Mutations in a minibinder modelled against a Microbulbifer DUF7674 family protein

Target sequence: MDLDTFCRKIKETYPEISAKTDKVYDDYWNRLVQMEFSSYAWFESLANTLNSEMKKKVVADNYQALFKTISKEYELGESGVMNAIDVAFVENLFWQVQCDDAQPYWEVMPDNLKELYVGFHGQEPL

Starting binder sequence: MSEKEEIAREVLELAEELARIRSEMFQAERQGRHDEYSELSELYQEVADEIQEILGENPELFQLAAERFYEVKRSLR

Structure prediction before any mutation:
């Protein structure tokens, strides 16, 4: 599917994390004036939201299904989806998260997303 | 070239610069180059402040800026 359709699917399927992500997105981009929506920017906000959940020690199993959905669409989606998952989502995941907080999330992450992370960062977030 | 086209061109150039700086920041952090990271972070914020000021006055350009930012990040891989 295309990127905007995938973004809508995530919001419909995972409304709790998506509502948190919408707040992160709006606090950063729509504080003063309403900007045109960007799904790329939203997927970066999703990564930042999950990083915040890690720091709050939210149980990683809550997000296992979300990671599997993203992993599946990385293989099936159009190039815009592949690009957003790679450089907007995975690249920013675990950013400045302590190793102890990152480890439970890394353990539930699908292998293809782990490969993207290590391919860019050169190491695991542990 | 109209003023609108000039503003869009400036936004695209700033988005490209942000993407290049972000990539350099990740490299510096990954290699433990803390002084370089700090300098890049300050530069990133200066450019981000500039583009955010323009986008605040031209919010319809946000999707264009975001798409260019992530396109450039992909091309640097």
């Amino acid at each position: 599917m295309d990127l905007d359709t995938f973004c809508r699917k995530i919001k419909e399927t995972y409304p709790e994390i998506s509502a948190k992500t919408d707040k992160v997105y709006d606090d950063y981009w729509n504080r003063l004036v309403q900007m045109e929506f960007s799904s790329y920017a939203w997927f970066e906000s999703l990564a930042n939201t999950l990083n915040s959940e890690m720091k709050k020690k939210v149980v990683a199993d809550n997000y296992q299904a979300l990671f599997k959905t993203i992993s599946k669409e990385y293989e099936l989606g159009e190039s815009g989806v592949m690009n957003a998952i790679d450089v907007a989502f995975v690249e920013n995941l675990f950013w400045q998260v302590q190793c102890d907080d990152a480890q439970p999330y890394w353990e539930v992450m699908p292998d293809n997303l782990k490969e993207l992370y290590v391919g860019f960062h050169g190491q695991e977030p542990l | 070239m109209s003023e609108k086209e000039e503003i869009a061109r400036e936004v695209l150039e700033l988005a490209e610069e942000l993407a290049r700086i972000r990539s350099e920041m990740f490299q510096a952090e990954r290699q433990g180059r803390h002084d370089e990271y700090s300098e890049l972070s300050e530069l990133y914020q200066e450019v981000a402040d500039e583009i955010q000021e323009i986008l605040g006055e031209n919010p319809e350009l946000f999707q264009l800026a975001a798409e260019r930012f992530y396109e450039v990040k992909r091309s640097l891989r």

The site on this DUF7674 family protein combines helices and loops. One end offers the target's Trp29 and Met35, the middle Tyr40, Glu44 and Val87, and the other end Trp95, Phe120 and His121, with the acidic Asp86 and Glu91 nearby. The binder has 77 residues in three helices and initially makes most of its contacts through helices 1 and 3. All structures and effects described here come from computation, not measurement. Each mutant is made from and compared with the baseline, the best binder up to that point, and mutated residues always belong to the binder.

1. Arg30 to Lys in helix 1, with Lys73 to Gly in helix 3, gives a predicted loss. Arg30 hydrogen-bonds to the backbone of target Phe120 and His121, whereas lysine keeps only the His121 contacts. Gly73 gives up a salt bridge to target Glu91 and a hydrogen bond to the backbone of target Val87. Either deficit could be responsible.

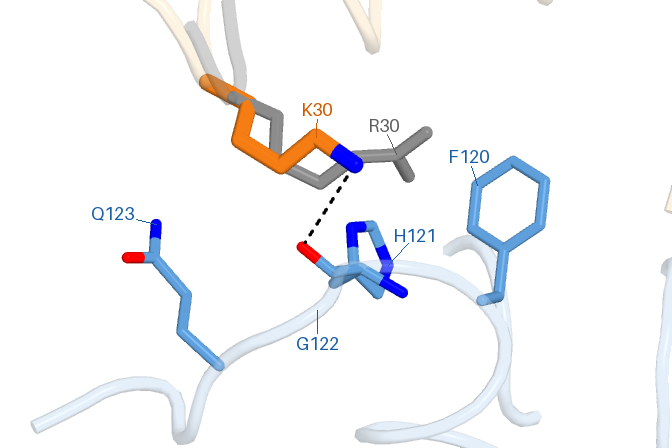
Arg30 to Lys beside target Phe120, His121 and Gln123, with the old side chain gray, the new one orange and target residues blue. Each close-up shows one of several predicted models, with close polar atoms joined by dashes; a bond that most other predictions lack is treated as absent in the text.

2. Arg22 to Lys and Arg30 to Tyr, both in helix 1, leave the prediction about level. Lys22 only grazes target Glu44 and Asn92, where arginine forms a salt bridge and a hydrogen bond. Tyr30 trades the backbone hydrogen bonds of arginine for ring contacts with target Trp95, His121 and Gln123 and a hydrogen bond to target Tyr117. The two effects may cancel, and the starting binder remains the baseline.

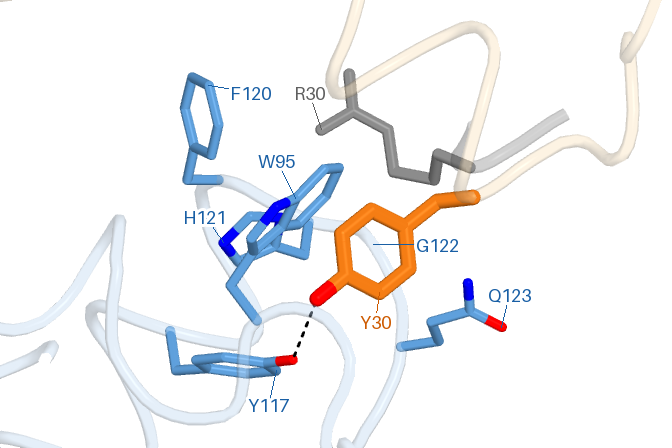
Arg30 to Tyr among target Trp95, Tyr117, His121 and Gln123.

3. Pro59 to Ala, Lys73 to Gly and Arg74 to Ser in helix 3, plus Arg77 to Tyr at the C terminus, produce a large predicted loss. The mutant cannot be placed reliably, so its contacts are unknown. In the baseline, Pro59 rests against target Met35, and the three basic residues form salt bridges with target Asp86 and Glu91. Removing so much positive charge opposite an acidic patch is a plausible cause.

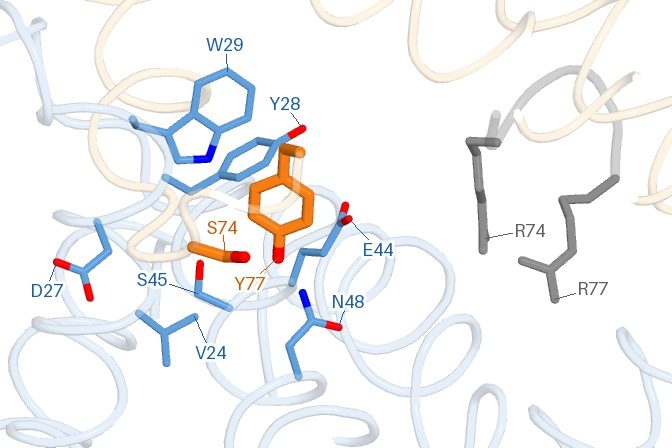
Arg77 to Tyr and Arg74 to Ser, with the mutant superposed on the baseline pose and target Tyr28, Trp29, Glu44 and Asn48 among the residues drawn.

4. Glu29 to Asp (helix 1), Gln52 to Tyr (helix 2), Tyr70 to Phe (helix 3) and Arg77 to Ile together bring a predicted loss. The binding mode becomes uncertain. Originally, Glu29 lies against target Trp95, Gln52 is peripheral, and Tyr70 sits among target Tyr40, Ala41, Val87 and Ala88 while hydrogen-bonding to Glu44. Phenylalanine lacks the hydroxyl for such a bond and isoleucine cannot form the salt bridges of Arg77, though neither effect is isolated.

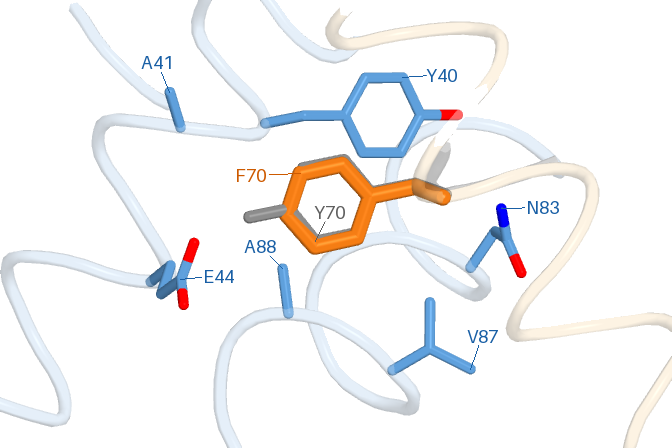
Tyr70 to Phe near target Tyr40, Ala41, Glu44, Val87 and Ala88.

5. Phe62 to Tyr, alone in helix 3, causes a large predicted loss. The baseline ring nestles among target Trp29, Met35, Ser38 and Ala41, but no dependable arrangement emerges with tyrosine. Since only a hydroxyl is added, the likely explanation is that this largely nonpolar pocket has no room or no hydrogen-bonding partner for it.

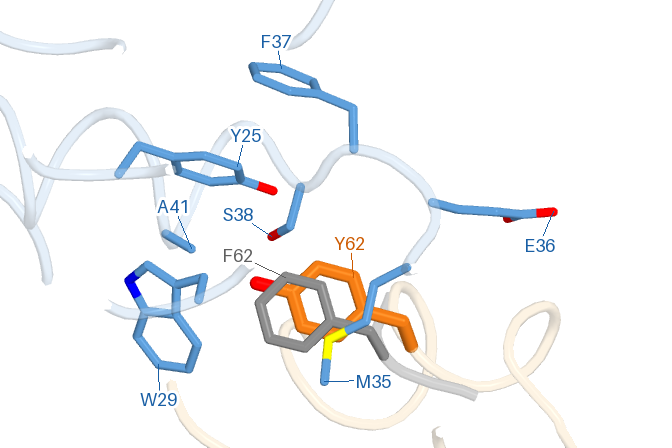
Phe62 to Tyr amid target Trp29, Met35, Ser38 and Ala41.

6. Arg30 to Tyr, paired with Gln63 to Arg in helix 3, yields a large predicted gain. Tyr30 again meets target Trp95, His121 and Gln123 and hydrogen-bonds to Tyr117, this time with binder Arg22 intact. Arg63 keeps the glutamine's contact with target Glu36 and adds a salt bridge to target Asp4. These additions, at opposite ends of the site, appear to outweigh the loss of the hydrogen bond from binder Lys73 to target Val87. Their separate shares are unknown, and both enter the baseline.

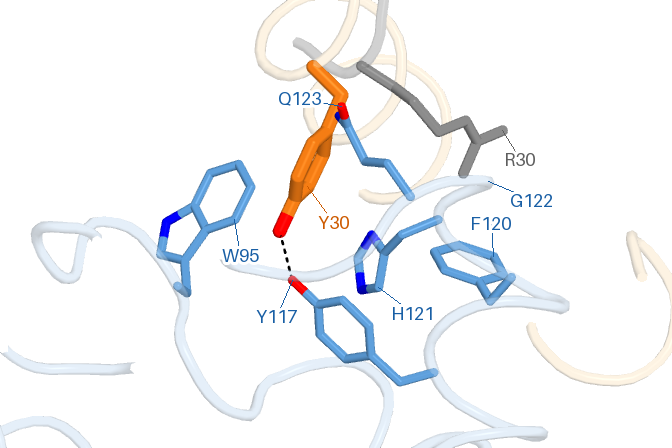
Arg30 to Tyr with target Trp95, Tyr117, Phe120, His121 and Gln123.

7. Tyr37 to Phe in helix 2 makes no appreciable difference to the prediction. The ring stays against target Trp95 while the hydrogen bond to target Gln96 disappears, suggesting that this bond contributes little. The baseline keeps Tyr37.

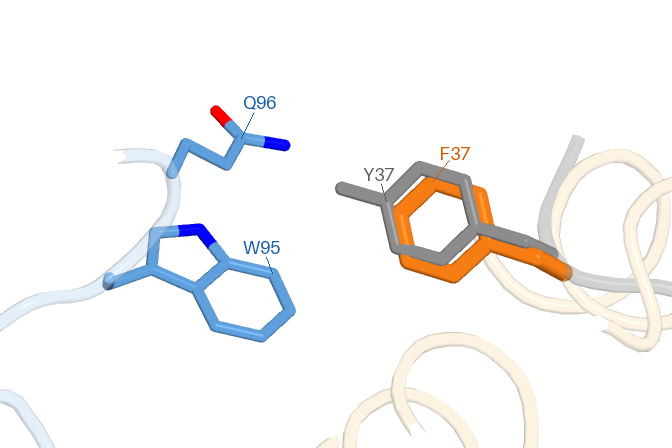
Tyr37 to Phe next to target Trp95 and Gln96.

8. Combining Arg22 to His, Glu60 to Trp, Phe62 to Val and Arg77 to Tyr leads to a large predicted loss. The mutant has no trustworthy placement. Glu60, in helix 3, only skims target Glu36 in the baseline, but the other three residues are well engaged. Valine is probably too small for the pocket beside target Trp29, and the replaced arginines had supplied salt bridges to target Glu44, Asp86 and Glu91. Any of these changes could contribute.

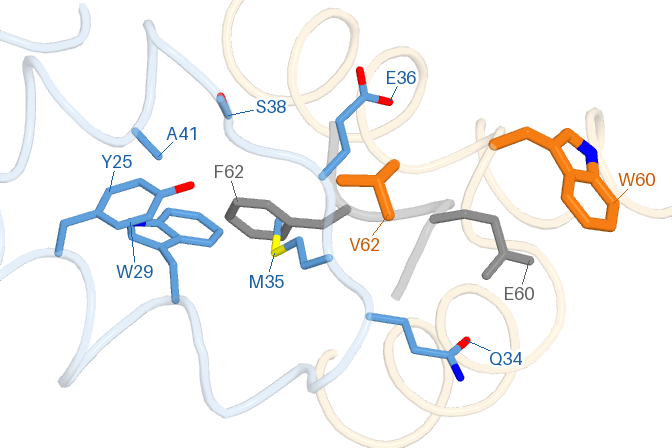
Phe62 to Val and Glu60 to Trp near target Trp29, Met35, Glu36 and Ala41.

9. Phe69 to Arg in helix 3 results in a predicted loss. Phenylalanine only brushes target Glu44, and arginine makes similarly faint contact with Glu44 and target Trp29. The clearer change is at binder Arg22, which loses both its salt bridge to Glu44 and its hydrogen bond to target Asn92. A second positive charge nearby may displace Arg22, or the ring may be needed to support the binder's own helices.

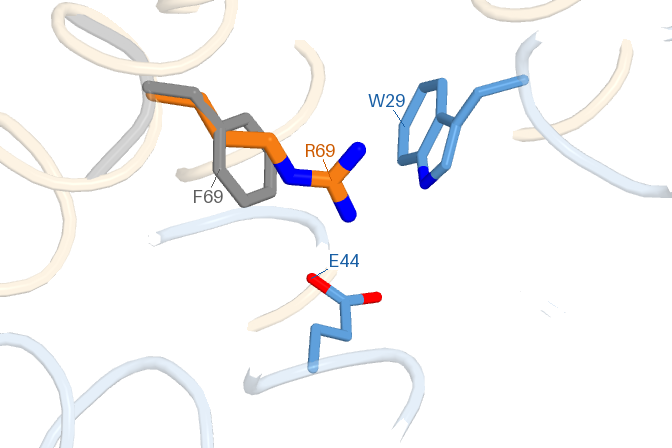
Phe69 to Arg beside target Trp29 and Glu44.

10. Phe26 to Ala in helix 1, with Arg63 to Gln, Glu67 to Ala and Arg74 to Asn in helix 3, incurs a large predicted loss. Phe26 spans target Glu91, Trp95, Phe120 and His121, of which alanine reaches only Phe120. Gln63 forfeits the salt bridge to target Asp4, Ala67 largely withdraws from target Tyr40, and Asn74 preserves the contact with target Asn83. Binder Lys73 and Arg77 regain contacts with target Val87, apparently too little to compensate.

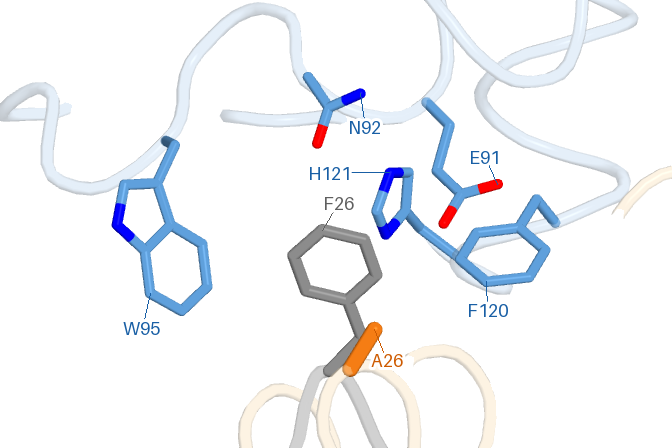
Phe26 to Ala facing target Glu91, Trp95, Phe120 and His121.

11. For Phe26 to Val, Tyr37 to Val, Glu60 to Arg and Arg77 to Met, the result is a large predicted loss. Val26 scarcely reaches target His121 and Val37 makes no lasting contact, so target Trp95 loses two aromatic partners. Met77 still touches target Phe120 but cannot pair with Asp86 or Glu91, and Arg60 stays marginal. Binder Arg63 gains a hydrogen bond to the backbone of target Phe37, while Arg22 loses its bond to target Asn92. Reduced packing and missing salt bridges may both matter.

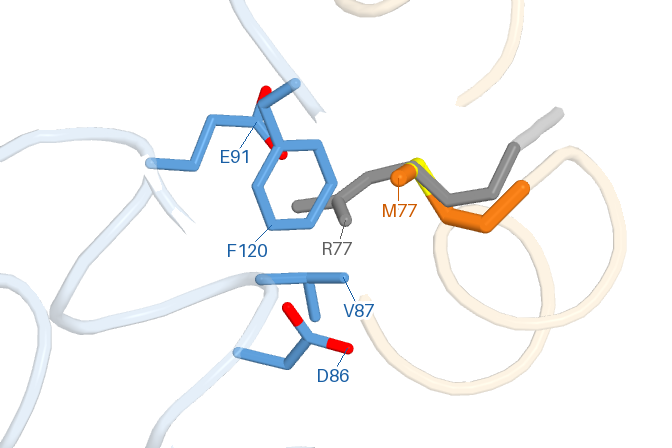
Arg77 to Met near target Asp86, Val87, Glu91 and Phe120.

12. Glu29 to Arg, with Gly56 to Ser in helix 2, is neutral in the prediction and is not retained. Position 29 lies against target Trp95 with either charge, which suggests that charge is secondary there. Ser56, like glycine, only skirts the target loop around Val33 and Met35. Binder Arg22 again loses its hydrogen bond to target Asn92, at no evident cost.

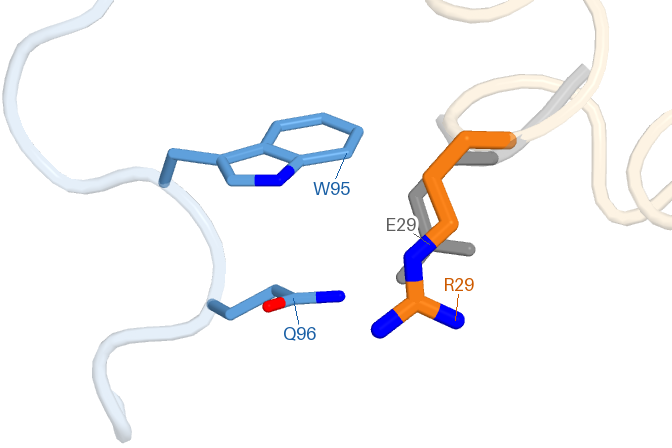
Glu29 to Arg alongside target Trp95 and Gln96.

13. Phe26 to Leu and Glu60 to Arg bring neither a predicted gain nor a loss. Leucine covers target Glu91, Trp95 and Phe120, missing only His121, so an aliphatic side chain seems adequate. Arg60 remains at the fringe of target Glu36. Binder Gln27 picks up a hydrogen bond to the backbone of Phe120 as Arg22 drops its bond to target Asn92. The baseline is unchanged.

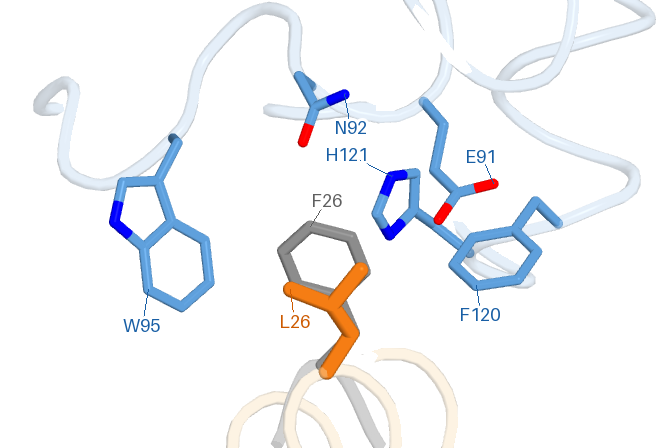
Phe26 to Leu against target Glu91, Trp95 and Phe120.

14. Phe26 to Val, on its own, leaves the prediction essentially unchanged and is not adopted. Valine gives up target Glu91 and His121 but holds Trp95 and Phe120. Binder Lys73 recovers its hydrogen bond to target Val87, and Arg22 loses the one to target Asn92. Val26 alone therefore does not explain mutant 11, which points instead to Val37, Met77 or the combination.

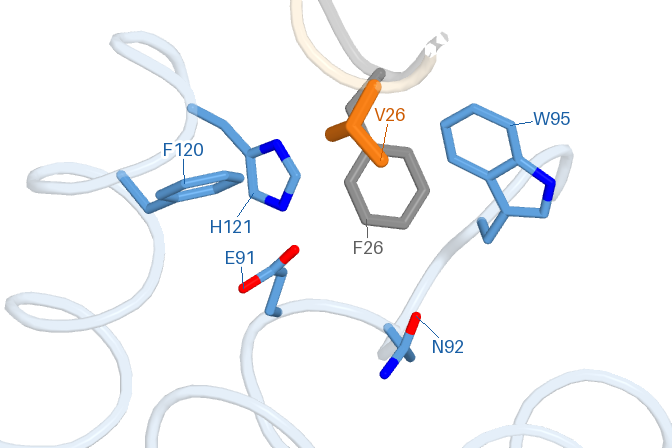
Phe26 to Val near target Trp95, Phe120 and His121.

15. Arg74 to Gly, near the end of helix 3, delivers a predicted gain. In the current baseline this arginine rests on target Asn83 without its original salt bridge to Asp86, and glycine makes only slight contact with target Asn83 and Val87. New interactions appear elsewhere: the backbones of binder Tyr70 and Tyr30 hydrogen-bond to target Asn83 and Gln123, respectively, and Phe26 reaches target Asn92. Removing a bulky side chain may let the binder settle closer. Gly74 joins the baseline.

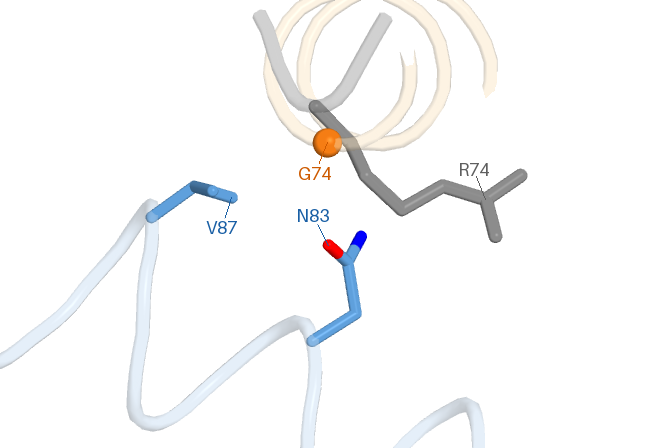
Arg74 to Gly opposite target Asn83 and Val87.

16. Glu29 to His, together with Tyr44 to Phe, Gln52 to Phe and Gly56 to Ile in helix 2, gives a predicted gain. His29 maintains the contact with target Trp95, and binder position 44 stays out of the interface. Phe52 now meets target Met35, which glutamine did not reliably reach, and Ile56 fits against target Val33, which glycine only grazed. Better nonpolar coverage of this loop is a reasonable explanation, although no mutation is tested singly. All four are carried forward.

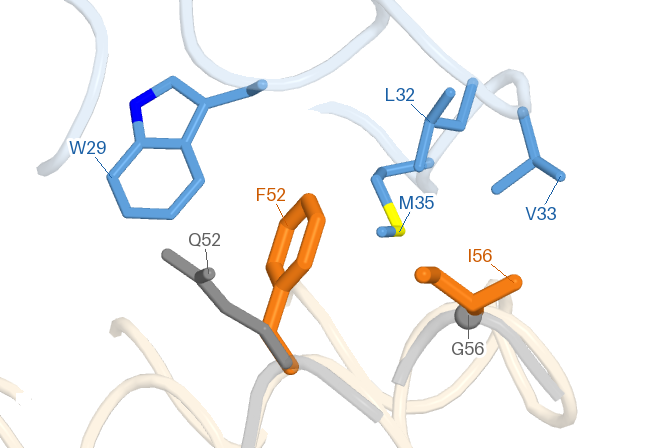
Gly56 to Ile and Gln52 to Phe along target Trp29, Leu32, Val33 and Met35.

17. Ser2 to Thr at the N terminus and Arg20 to Val in helix 1 have no discernible predicted effect. Neither position engages the target before or after mutation, consistent with that result, and neither mutation is kept.

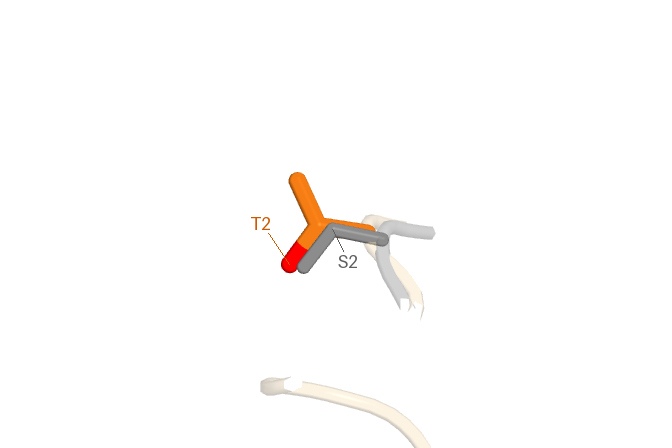
Ser2 to Thr, with no target residue close enough to be drawn.

The best binder overall is mutant 16, which has a confidently modelled interface and shows a large predicted gain over the start. It carries His29, Tyr30, Phe44, Phe52, Ile56, Arg63 and Gly74.

Final binder sequence: MSEKEEIAREVLELAEELARIRSEMFQAHYQGRHDEYSELSELFQEVADEIFEILIENPELFRLAAERFYEVKGSLR

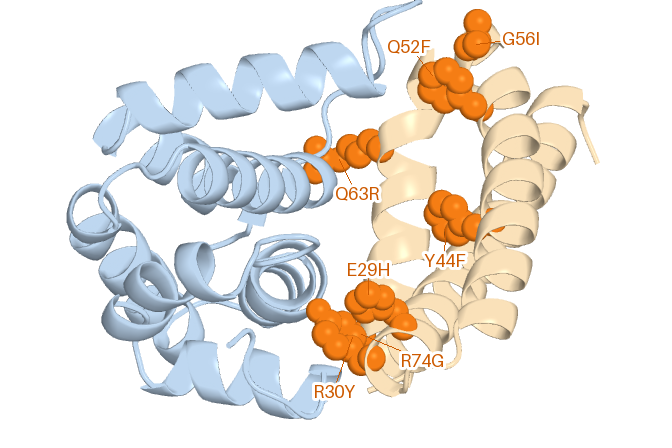
The final complex, with the target pale blue, the binder pale orange and side chains that differ from the start as orange spheres.

The predictions favor a binder that covers both nonpolar ends of the site. At one end, binder Phe62 fills the pocket by target Trp29, while Phe52, Leu55, Ile56 and Pro59 cover the loop bearing target Val33 and Met35. At the other, the target surface around Trp95, Phe120 and His121 suits tyrosine at binder position 30, a ring at 37 and a nonpolar residue at 26, where Phe, Leu and Val perform similarly. Binder Tyr70 occupies the middle and hydrogen-bonds to target Glu44.

The favored binder also matches the target's acidic residues with basic ones: Arg22 with target Glu44, Arg63 with Asp4, Lys73 with Glu91, and Arg77 with Asp86 and Glu91. Positive charge is not preferred everywhere, since glycine outperforms arginine at position 74. The clearest things to avoid are tyrosine at 62 and arginine at 69. Replacing Lys73 or Arg77 also accompanies a predicted loss every time, though always alongside other mutations.